Client: The target is a RusA family crossover junction endodeoxyribonuclease, or possibly one domain of it.

Target sequence: MEIETIYGQVIAKANNYQAVPGKDGQKRIIKNDRIREYEKSFCLQCKKYRGRRISGRFKLFIRVWHGSIRFDLDNALKTILDCLQMVEAITNDSLCFEIHAEKRIDQRNPRVEFGLEEINEQKNIFSQNKAI

Starting nanobody, numbered sequentially along the chain: EVKLVESGGGLVQPGGSLRLSCAASGSDQIFFLMGWYRQTPGKQRDLVADITIFGSTDYGDSVKGRFTISRDNTKNTVYLQMNSLKPEDTAVYYCYGISDDFSLYWGQGTQVTVSS

Predicted complex (target, then binder):
């Protein structure tokens, strides 16, 4: 399994929409610049898995190095899966059947380290020799 | 509609050279990254080379020193000069680009065959 590192603080998607004044005095909802900048950086950095187009069920192995304890692991996972779909590492994030995730703190160098593995019956670590 | 159009593929003898081109048609978008991947049957796509809009390059280990990537930002075109070609370089070569709206585009691929 190849491991790829993407540098930068993962930005939580749920906190990145804001209302701004519109031209006609009505508010519009826009995506925050921070999530777009993270997505751009991810797209430029992701070179090993770009275009792999894993189309079957898959496992995500990930370590998230947050810059602060206040950042949640589960919100980071949503952002990363979206980014993996954007770069065509995977065809559909709904096919993620297993996540092995850790949160760590690194104030100086926030990043994610991840690998993807396509699921087949010989690779199911929780159901060895199980017939299904 | 944005299309990436590759050209320059074909059949070449070992030790020969080819120059691939890939142009974005139907778009005024800025491409922050353009480059090439290749794929052989039964294998995953592997990075060949890419180049940022500012000219920073990256190369796959197997092609470093033999291939040179360059781009013309005024034409939204990326080039791959392939020298000292080997049978192992035989693959379908895919152009790709990442635009300023972070959309990822792939070409349909061009066959490069290095006959032994």
């Amino acid at each position: 399994m190849e491991i790829e590192t993407i540098y930068g603080q993962v930005i939580a998607k749920a906190n990145n929409y804001q209302a701004v004044p519109g031209k006609d005095g009505q508010k519009r909802i826009i995506k925050n610049d921070r999530i777009r900048e993270y997505e751009k950086s991810f797209c430029l950095q992701c070179k090993k898995y770009r275009g792999r187009r894993i189309s079957g069920r898959f496992k995500l192995f990930i370590r998230v190095w947050h810059g602060s304890i206040r950042f949640d692991l589960d919100n980071a996972l949503k952002t990363i899966l979206d980014c993996l779909q954007m770069v065509e590492a995977i065809t559909n994030d709904s096919l993620c059947f297993e996540i092995h995730a850790e949160k760590r703190i690194d104030q100086r160098n926030p990043r994610v380290e991840f690998g993807l593995e396509e699921i087949n019956e010989q690779k199911n670590i929780f159901s060895q020799n199980k017939a299904i | 509609e944005v299309k990436l159009v590759e050209s320059g593929g074909g059949l070449v003898q070992p030790g020969g050279s080819l120059r691939l081109s890939c142009a974005a048609s139907g778009s005024d978008q800025i491409f922050f990254l353009m480059g090439w991947y290749r794929q052989t049957p039964g294998k995953q796509r592997d990075l060949v080379a890419d180049i940022t809009i500012f000219g920073s390059t990256d190369y796959g280990d197997s092609v470093k020193g033999r291939f040179t990537i360059s781009r013309d930002n005024t034409k939204n075109t990326v080039y791959l000069q392939m020298n000292s070609l080997k049978p192992e370089d035989t693959a379908v070569y895919y152009c790709y680009g990442i635009s300023d709206d972070f959309s990822l585009y792939w070409g349909q691929g061009t066959q490069v065959t290095v006959s032994s």

Consultant: Every structure and binding outcome here comes from computation, not measurement.

Client: Take glutamate in place of the binder's Tyr96 and tyrosine in place of Phe102, both in CDR3. Tyr96 hydrogen-bonds to and lies against target Arg50, while Phe102 rests on target Arg36 and Lys40. Do these swaps affect binding?

Consultant: They seem to: predicted binding weakens, and the starting design remains the reference. The mutant has no reliable pose. Glutamate could pair with arginine, but may not make up for the lost ring; either swap could be responsible.

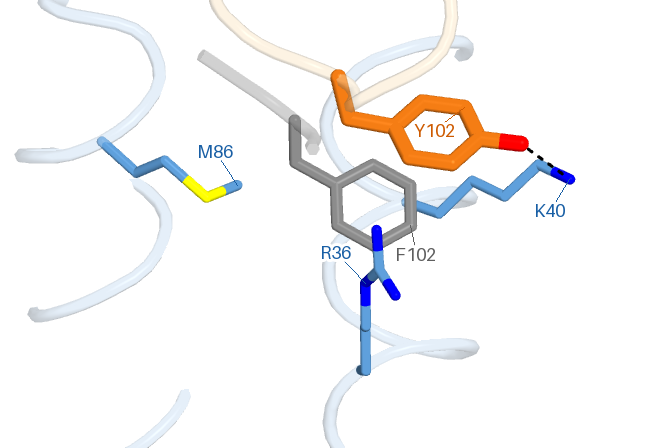
Tyrosine in place of Phe102 near Arg36, Lys40 and Met86, with old side chains gray, new ones orange and target residues blue. Dashes in these pictures mark polar contacts in a single prediction; the text counts only contacts that most of the models share.

Client: What is the expected outcome of arginine in place of CDR1's Leu33, which packs against target Leu44?

Consultant: Likely impaired relative to the reference. The pose is uncertain, but the target's nearby Lys47 and Arg50 would plausibly repel another positive charge.

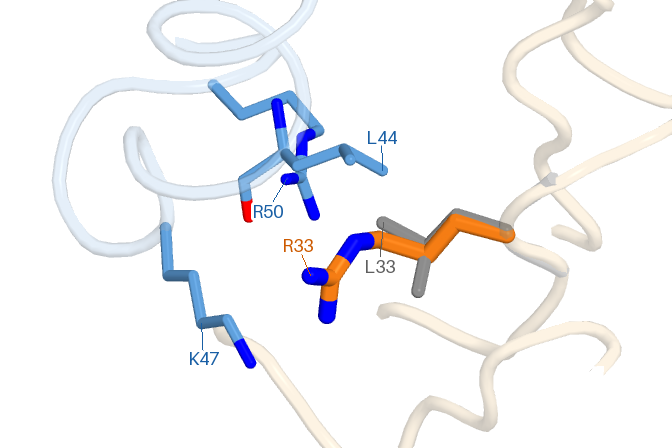
Arginine in place of Leu33, overlaid on the reference pose near Leu44, Lys47 and Arg50.

Client: What do leucine in place of Phe32 and threonine in place of Ser99 do to affinity? Phe32, in CDR1, leans on target Lys40; Ser99, in CDR3, has no stable contact.

Consultant: They raise predicted affinity, making this mutant the reference. Leu32 only grazes target Leu44, Thr99 makes no lasting contact, and the binder's Phe102 trades target Arg36 for Leu44. A smaller residue at 32 may let the loops settle differently, though neither swap is isolated.

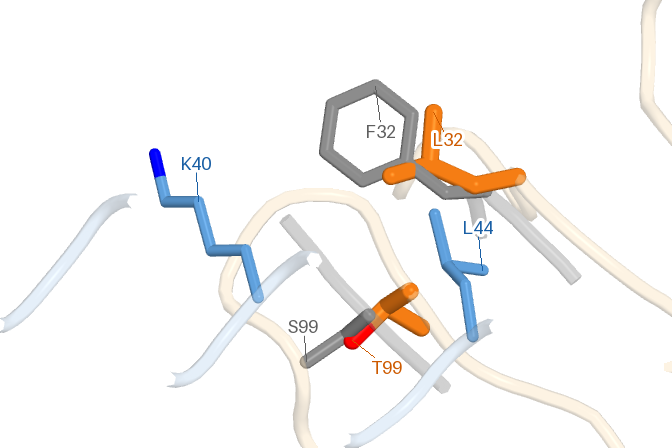
Leucine in place of Phe32 and threonine in place of Ser99, with Lys40 and Leu44.

Client: Does binding change with isoleucine in place of Phe31 and arginine in place of Asp101? Phe31, in CDR1, has no consistent target contact, and Asp101, in CDR3, brushes target Arg36.

Consultant: It seems to: modelled binding weakens, with no dependable pose. Turning a negative charge positive beside Arg36 could cause repulsion, although losing Phe31 might also disturb its loop.

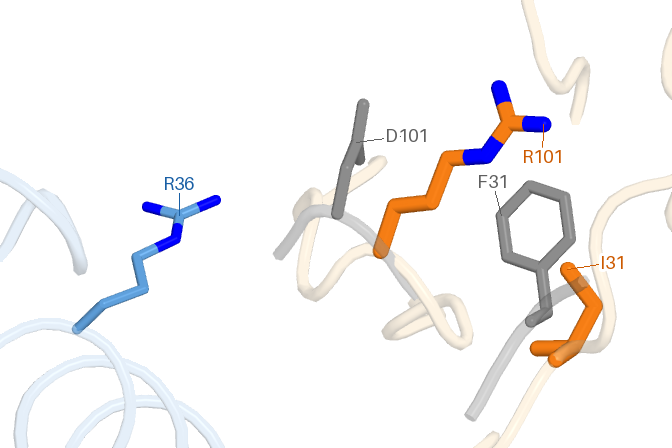
Arginine in place of Asp101 and isoleucine in place of Phe31, with Arg36.

Client: Give me the outlook for asparagine in place of Tyr96, which holds target Arg50, and methionine in place of Ile98, a CDR3 residue skimming target Cys43, Leu44 and Arg50.

Consultant: Likely impaired relative to the reference, and the pose is unresolved. Asparagine can hydrogen-bond but lacks tyrosine's reach and flat face. That may matter against Arg50, though the methionine could contribute.

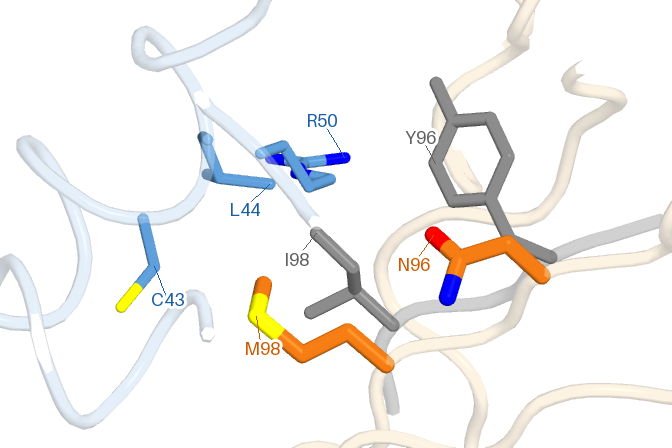
Methionine in place of Ile98 and asparagine in place of Tyr96, with Cys43, Leu44 and Arg50.

Client: What happens to affinity with phenylalanine in place of Leu33, tyrosine in place of Asp50 and valine in place of Ile98? Leu33 sits on target Leu44, Ile98 touches the target lightly, and CDR2's Asp50 forms salt bridges with target Lys47 and Arg50.

Consultant: Predicted affinity drops sharply, and no convincing pose emerges. The mutant removes a charge partner for the basic patch and adds bulky rings beside it; both could hurt.

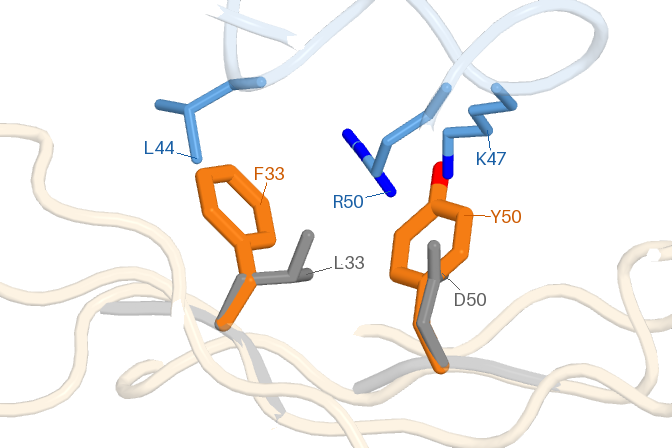
Tyrosine in place of Asp50 and phenylalanine in place of Leu33, overlaid on the reference pose near Leu44, Lys47 and Arg50.

Client: Does phenylalanine in place of Leu33 matter by itself, at that contact with target Leu44?

Consultant: It seems to: predicted binding weakens greatly, again without a trustworthy pose. This swap alone is enough for a large loss. Both side chains are hydrophobic, so the rigid ring probably fits the space poorly.

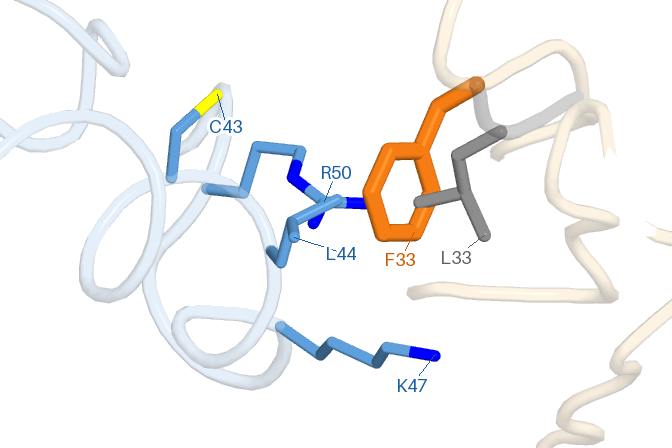
Phenylalanine in place of Leu33, with Cys43, Leu44, Lys47 and Arg50.

Client: What do you expect from glutamine in place of Asp50, threonine in place of Asp58 and threonine in place of Tyr96? Both CDR2 aspartates pair with target Lys47, while Asp50 and Tyr96 engage target Arg50.

Consultant: Likely severely impaired relative to the reference, with no settled pose. Neutral replacements cannot form salt bridges, and the ring against Arg50 goes too. The basic patch probably loses too many partners, but I cannot divide the blame.

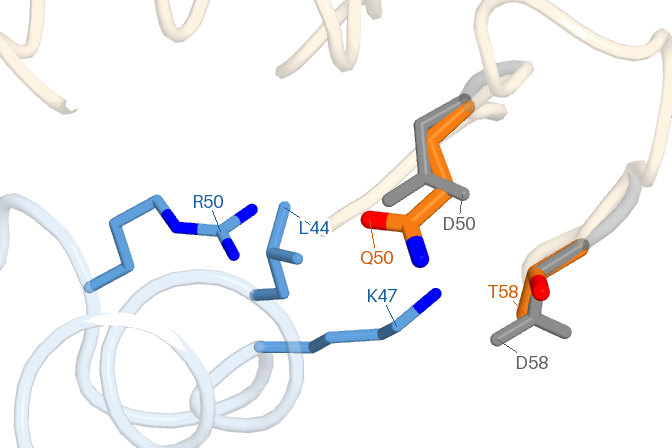
Glutamine in place of Asp50 and threonine in place of Asp58, overlaid on the reference pose near Leu44, Lys47 and Arg50.

Client: What does leucine in place of Phe102, which now lies against target Lys40 and Leu44, do to affinity?

Consultant: It raises predicted affinity substantially, and this becomes the reference. Leu102 nestles against target Arg36, Glu39, Lys40 and Met86. The binder's Leu32 also meets Lys40, while its Trp106 loses packing against Arg50. A compact, branched side chain probably fits better than a ring between the methionine and the carbon stems of those charged helix residues.

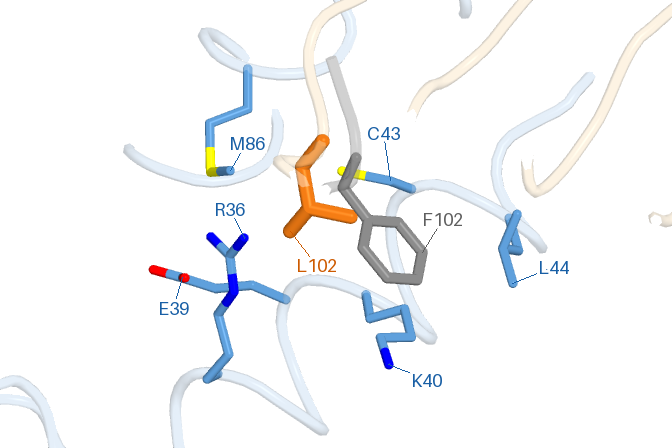
Leucine in place of Phe102, with Arg36, Glu39, Lys40, Cys43, Leu44 and Met86.

Client: Is binding affected by leucine in place of Gln29, glutamate in place of Leu33 and isoleucine in place of Ser56? Leu33 contacts target Leu44; Gln29 in CDR1 and Ser56 in CDR2 have no regular partner.

Consultant: It seems so: predicted binding improves, and all three swaps carry forward. Glu33 keeps the Leu44 packing and forms a salt bridge with target Arg50. The binder's Asp50 gives up its own bridge to Arg50, and Asp58 stops packing on Lys47 but stays paired with it. Leu29 and Ile56 make no steady contact, so glutamate, slim and negative, is the likeliest contributor, though it isn't isolated.

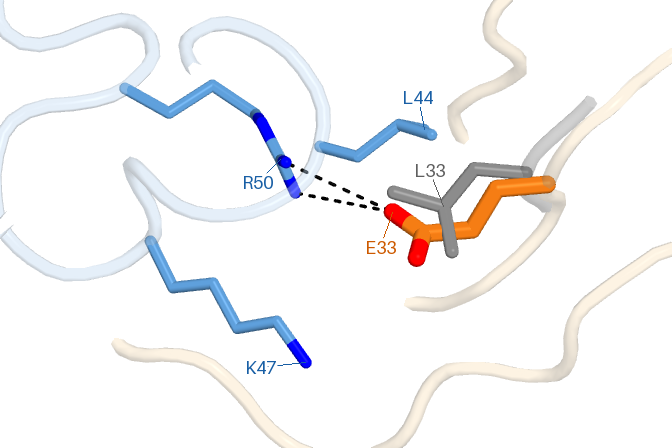
Glutamate in place of Leu33, with Leu44, Lys47 and Arg50.

Client: What is the forecast for glycine in place of Asp58 and phenylalanine in place of Leu104? Asp58 pairs with target Lys47, and CDR3's Leu104 rests against target Arg50, Val87 and Glu88.

Consultant: Likely much impaired relative to the reference. Gly58 loses the salt bridge. Phe104 keeps Arg50 and Val87 but exchanges Glu88 for Cys43 and Met86, and the binder's Leu102 also reaches Cys43. The new packing apparently fails to offset the lost charge pair, or is itself awkward.

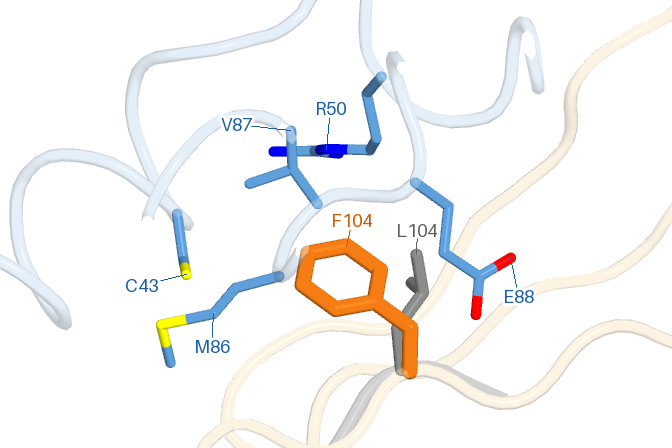
Phenylalanine in place of Leu104, with Cys43, Arg50, Met86, Val87 and Glu88.

Client: How does affinity respond to leucine in place of Ile98, tyrosine in place of Leu102 and isoleucine in place of Leu104? On the target, Ile98 now packs against Leu44, Leu102 against the Arg36 to Lys40 stretch and Met86, and Leu104 against Arg50, Val87 and Glu88.

Consultant: Computed affinity falls steeply, leaving no credible pose. A ring returning to 102 is a reasonable suspect, given how phenylalanine compares with leucine there. Altered branching at 98 and 104 could also spoil the fit.

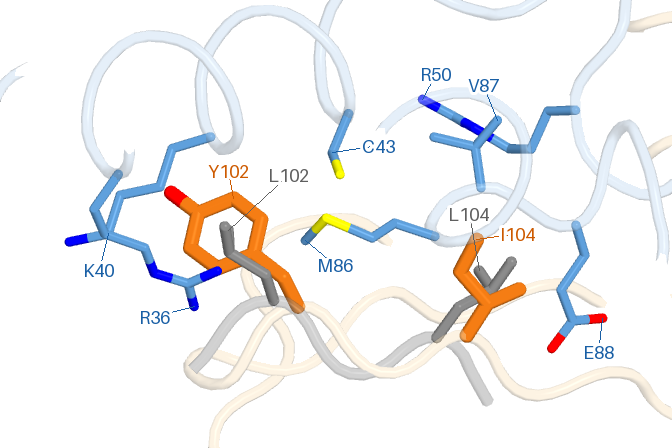
Tyrosine in place of Leu102 and isoleucine in place of Leu104, with Arg36, Lys40, Cys43, Arg50, Met86, Val87 and Glu88.

Client: Consider tyrosine in place of Leu32, asparagine in place of Asp58 and phenylalanine in place of Leu104. The old residues meet target Lys40, Lys47 and the patch around Val87, respectively. Is there an effect?

Consultant: There seems to be: predicted binding weakens markedly. Tyr32 lies on target Leu44, Asn58 merely brushes Lys47, and Phe104 gains Cys43 but loses Glu88. Elsewhere in the binder, Glu33 picks up a bridge to Lys47 and Leu102 reaches Cys43, but Tyr37 loses its hydrogen bond to Arg50. Both Phe104 mutants also remove Asp58's charge, so those effects cannot be separated.

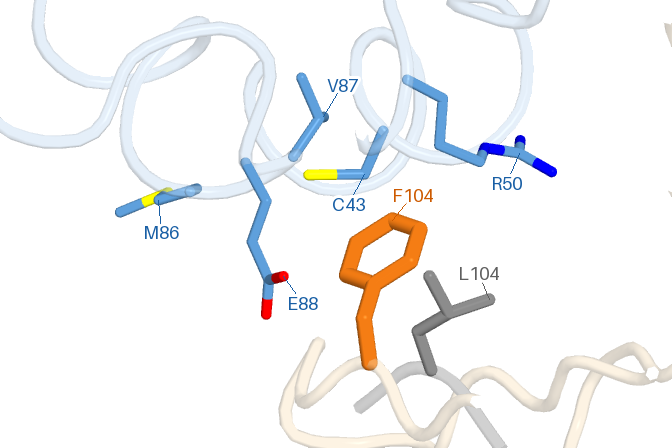
Phenylalanine in place of Leu104 in this mutant, with Cys43, Arg50, Met86, Val87 and Glu88.

Client: What should I expect from glycine in place of Asp50, glutamate in place of Asp101 and serine in place of Leu104? Asp50 pairs with target Lys47, Asp101 has a backbone hydrogen bond with target Arg36, and Leu104 covers target Val87 and its neighbors.

Consultant: Likely far worse than the reference, with no clear pose. Losing a salt bridge and a hydrophobic contact together seems a better explanation than the conservative swap at 101.

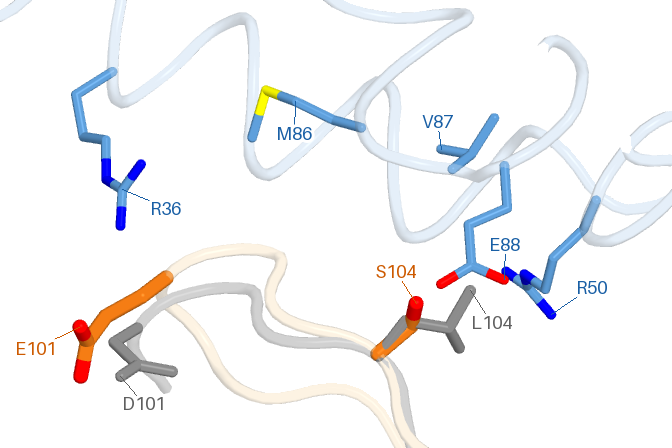
Serine in place of Leu104 and glutamate in place of Asp101, overlaid on the reference pose near Arg36, Arg50, Met86, Val87 and Glu88.

Client: What does arginine in place of Gly55, a CDR2 residue without steady target contact, do to affinity?

Consultant: Nothing meaningful; predicted affinity holds steady, and the reference keeps glycine. Arg55 also stays clear of the target, presumably too far away for its charge to matter.

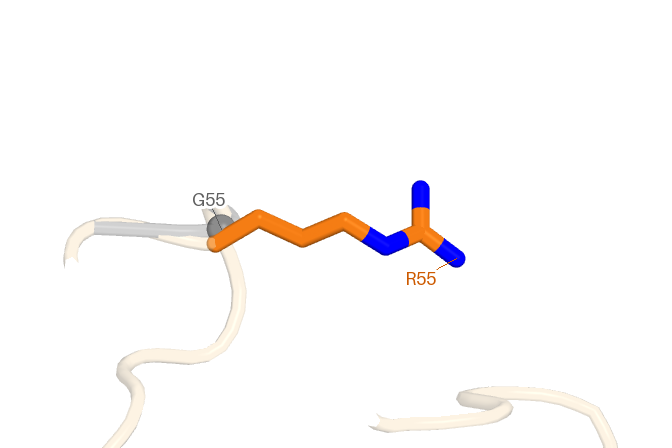
Arginine in place of Gly55, with no target residue close enough to draw.

Client: Does glutamate in place of Leu104, which lies against target Arg50, Val87 and Glu88, alter binding?

Consultant: It seems to: modelled binding weakens drastically, and the pose becomes unreliable. Although Arg50 is close, the acid would probably be pressed against hydrophobic Val87 and repelled by Glu88.

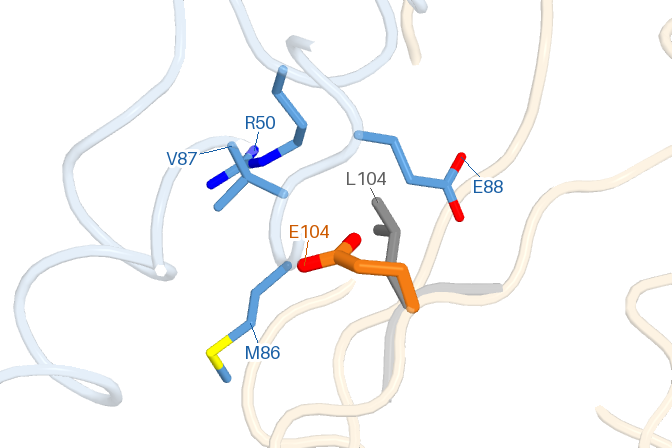
Glutamate in place of Leu104, overlaid on the reference pose near Arg50, Met86, Val87 and Glu88.

Client: What is the likely result of glycine in place of Asp50 and arginine in place of Leu102? Asp50 bridges to target Lys47; Leu102 sits among target Arg36, Glu39, Lys40 and Met86.

Consultant: Likely heavily impaired relative to the reference, with no firm pose. Arginine might pair with Glu39, but would bring a long, positive side chain beside Arg36 and Lys40. Losing the Asp50 bridge could equally be responsible.

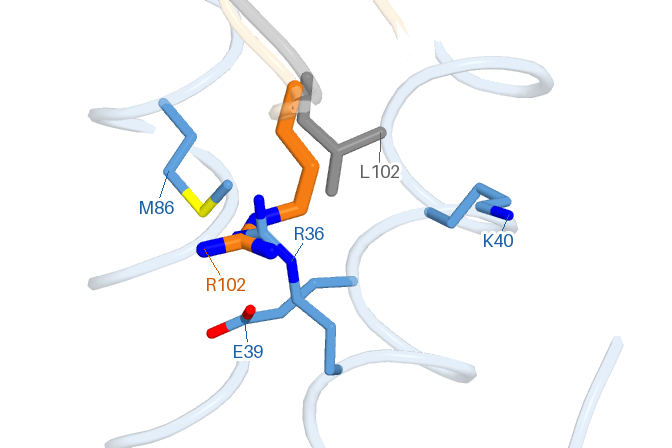
Arginine in place of Leu102, overlaid on the reference pose near Arg36, Glu39, Lys40 and Met86.

Client: What do aspartate in place of Phe54 and serine in place of Asp101 do to affinity? Phe54, in CDR2, has no persistent contact, while Asp101 has that backbone hydrogen bond with target Arg36.

Consultant: They raise predicted affinity, and both are kept. Asp54 makes no steady contact and Ser101 only grazes Arg36, so the contacts don't explain the gain.

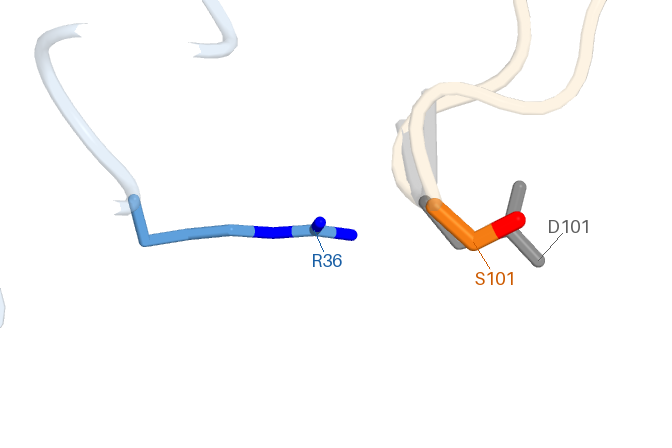
Serine in place of Asp101, with Arg36.

Client: Which design comes out best overall?

Consultant: That last mutant, which is predicted to bind far better than the starting design, with a confidently modelled interface. It carries Leu29, Leu32, Glu33, Asp54, Ile56, Thr99, Ser101 and Leu102.

Final sequence: EVKLVESGGGLVQPGGSLRLSCAASGSDLIFLEMGWYRQTPGKQRDLVADITIDGITDYGDSVKGRFTISRDNTKNTVYLQMNSLKPEDTAVYYCYGITDSLSLYWGQGTQVTVSS

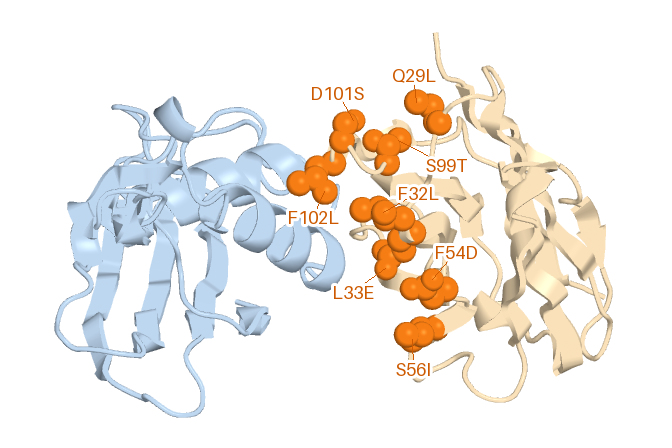
The final complex, with the target pale blue, the binder pale orange and side chains that differ from the start as orange spheres.

Client: So what does this target want from a binder?

Consultant: The predictions favor acids and tyrosines around the target's Lys47 and Arg50. On the binder, Asp50 and Asp58 pair with Lys47, Glu33 pairs with Arg50, and Tyr37 and Tyr96 both pack against Arg50 and hydrogen-bond to it. The framework helps further, with Leu47 on target Lys47, Gln44 on Arg52, and Trp106 lying on Arg50 and Gly51 while hydrogen-bonding to Glu88.

Beside that patch they favor leucines: at 102 between the target's helix and Met86, where the single swap gives a large gain, at 104 against Val87, and more tentatively at 32 against Lys40.

They argue most directly against arginine or phenylalanine at 33, phenylalanine at 102 and glutamate at 104. On evidence from combined swaps only, they also discourage positive charge at 101 or 102 and replacing Asp50, Asp58 or Tyr96.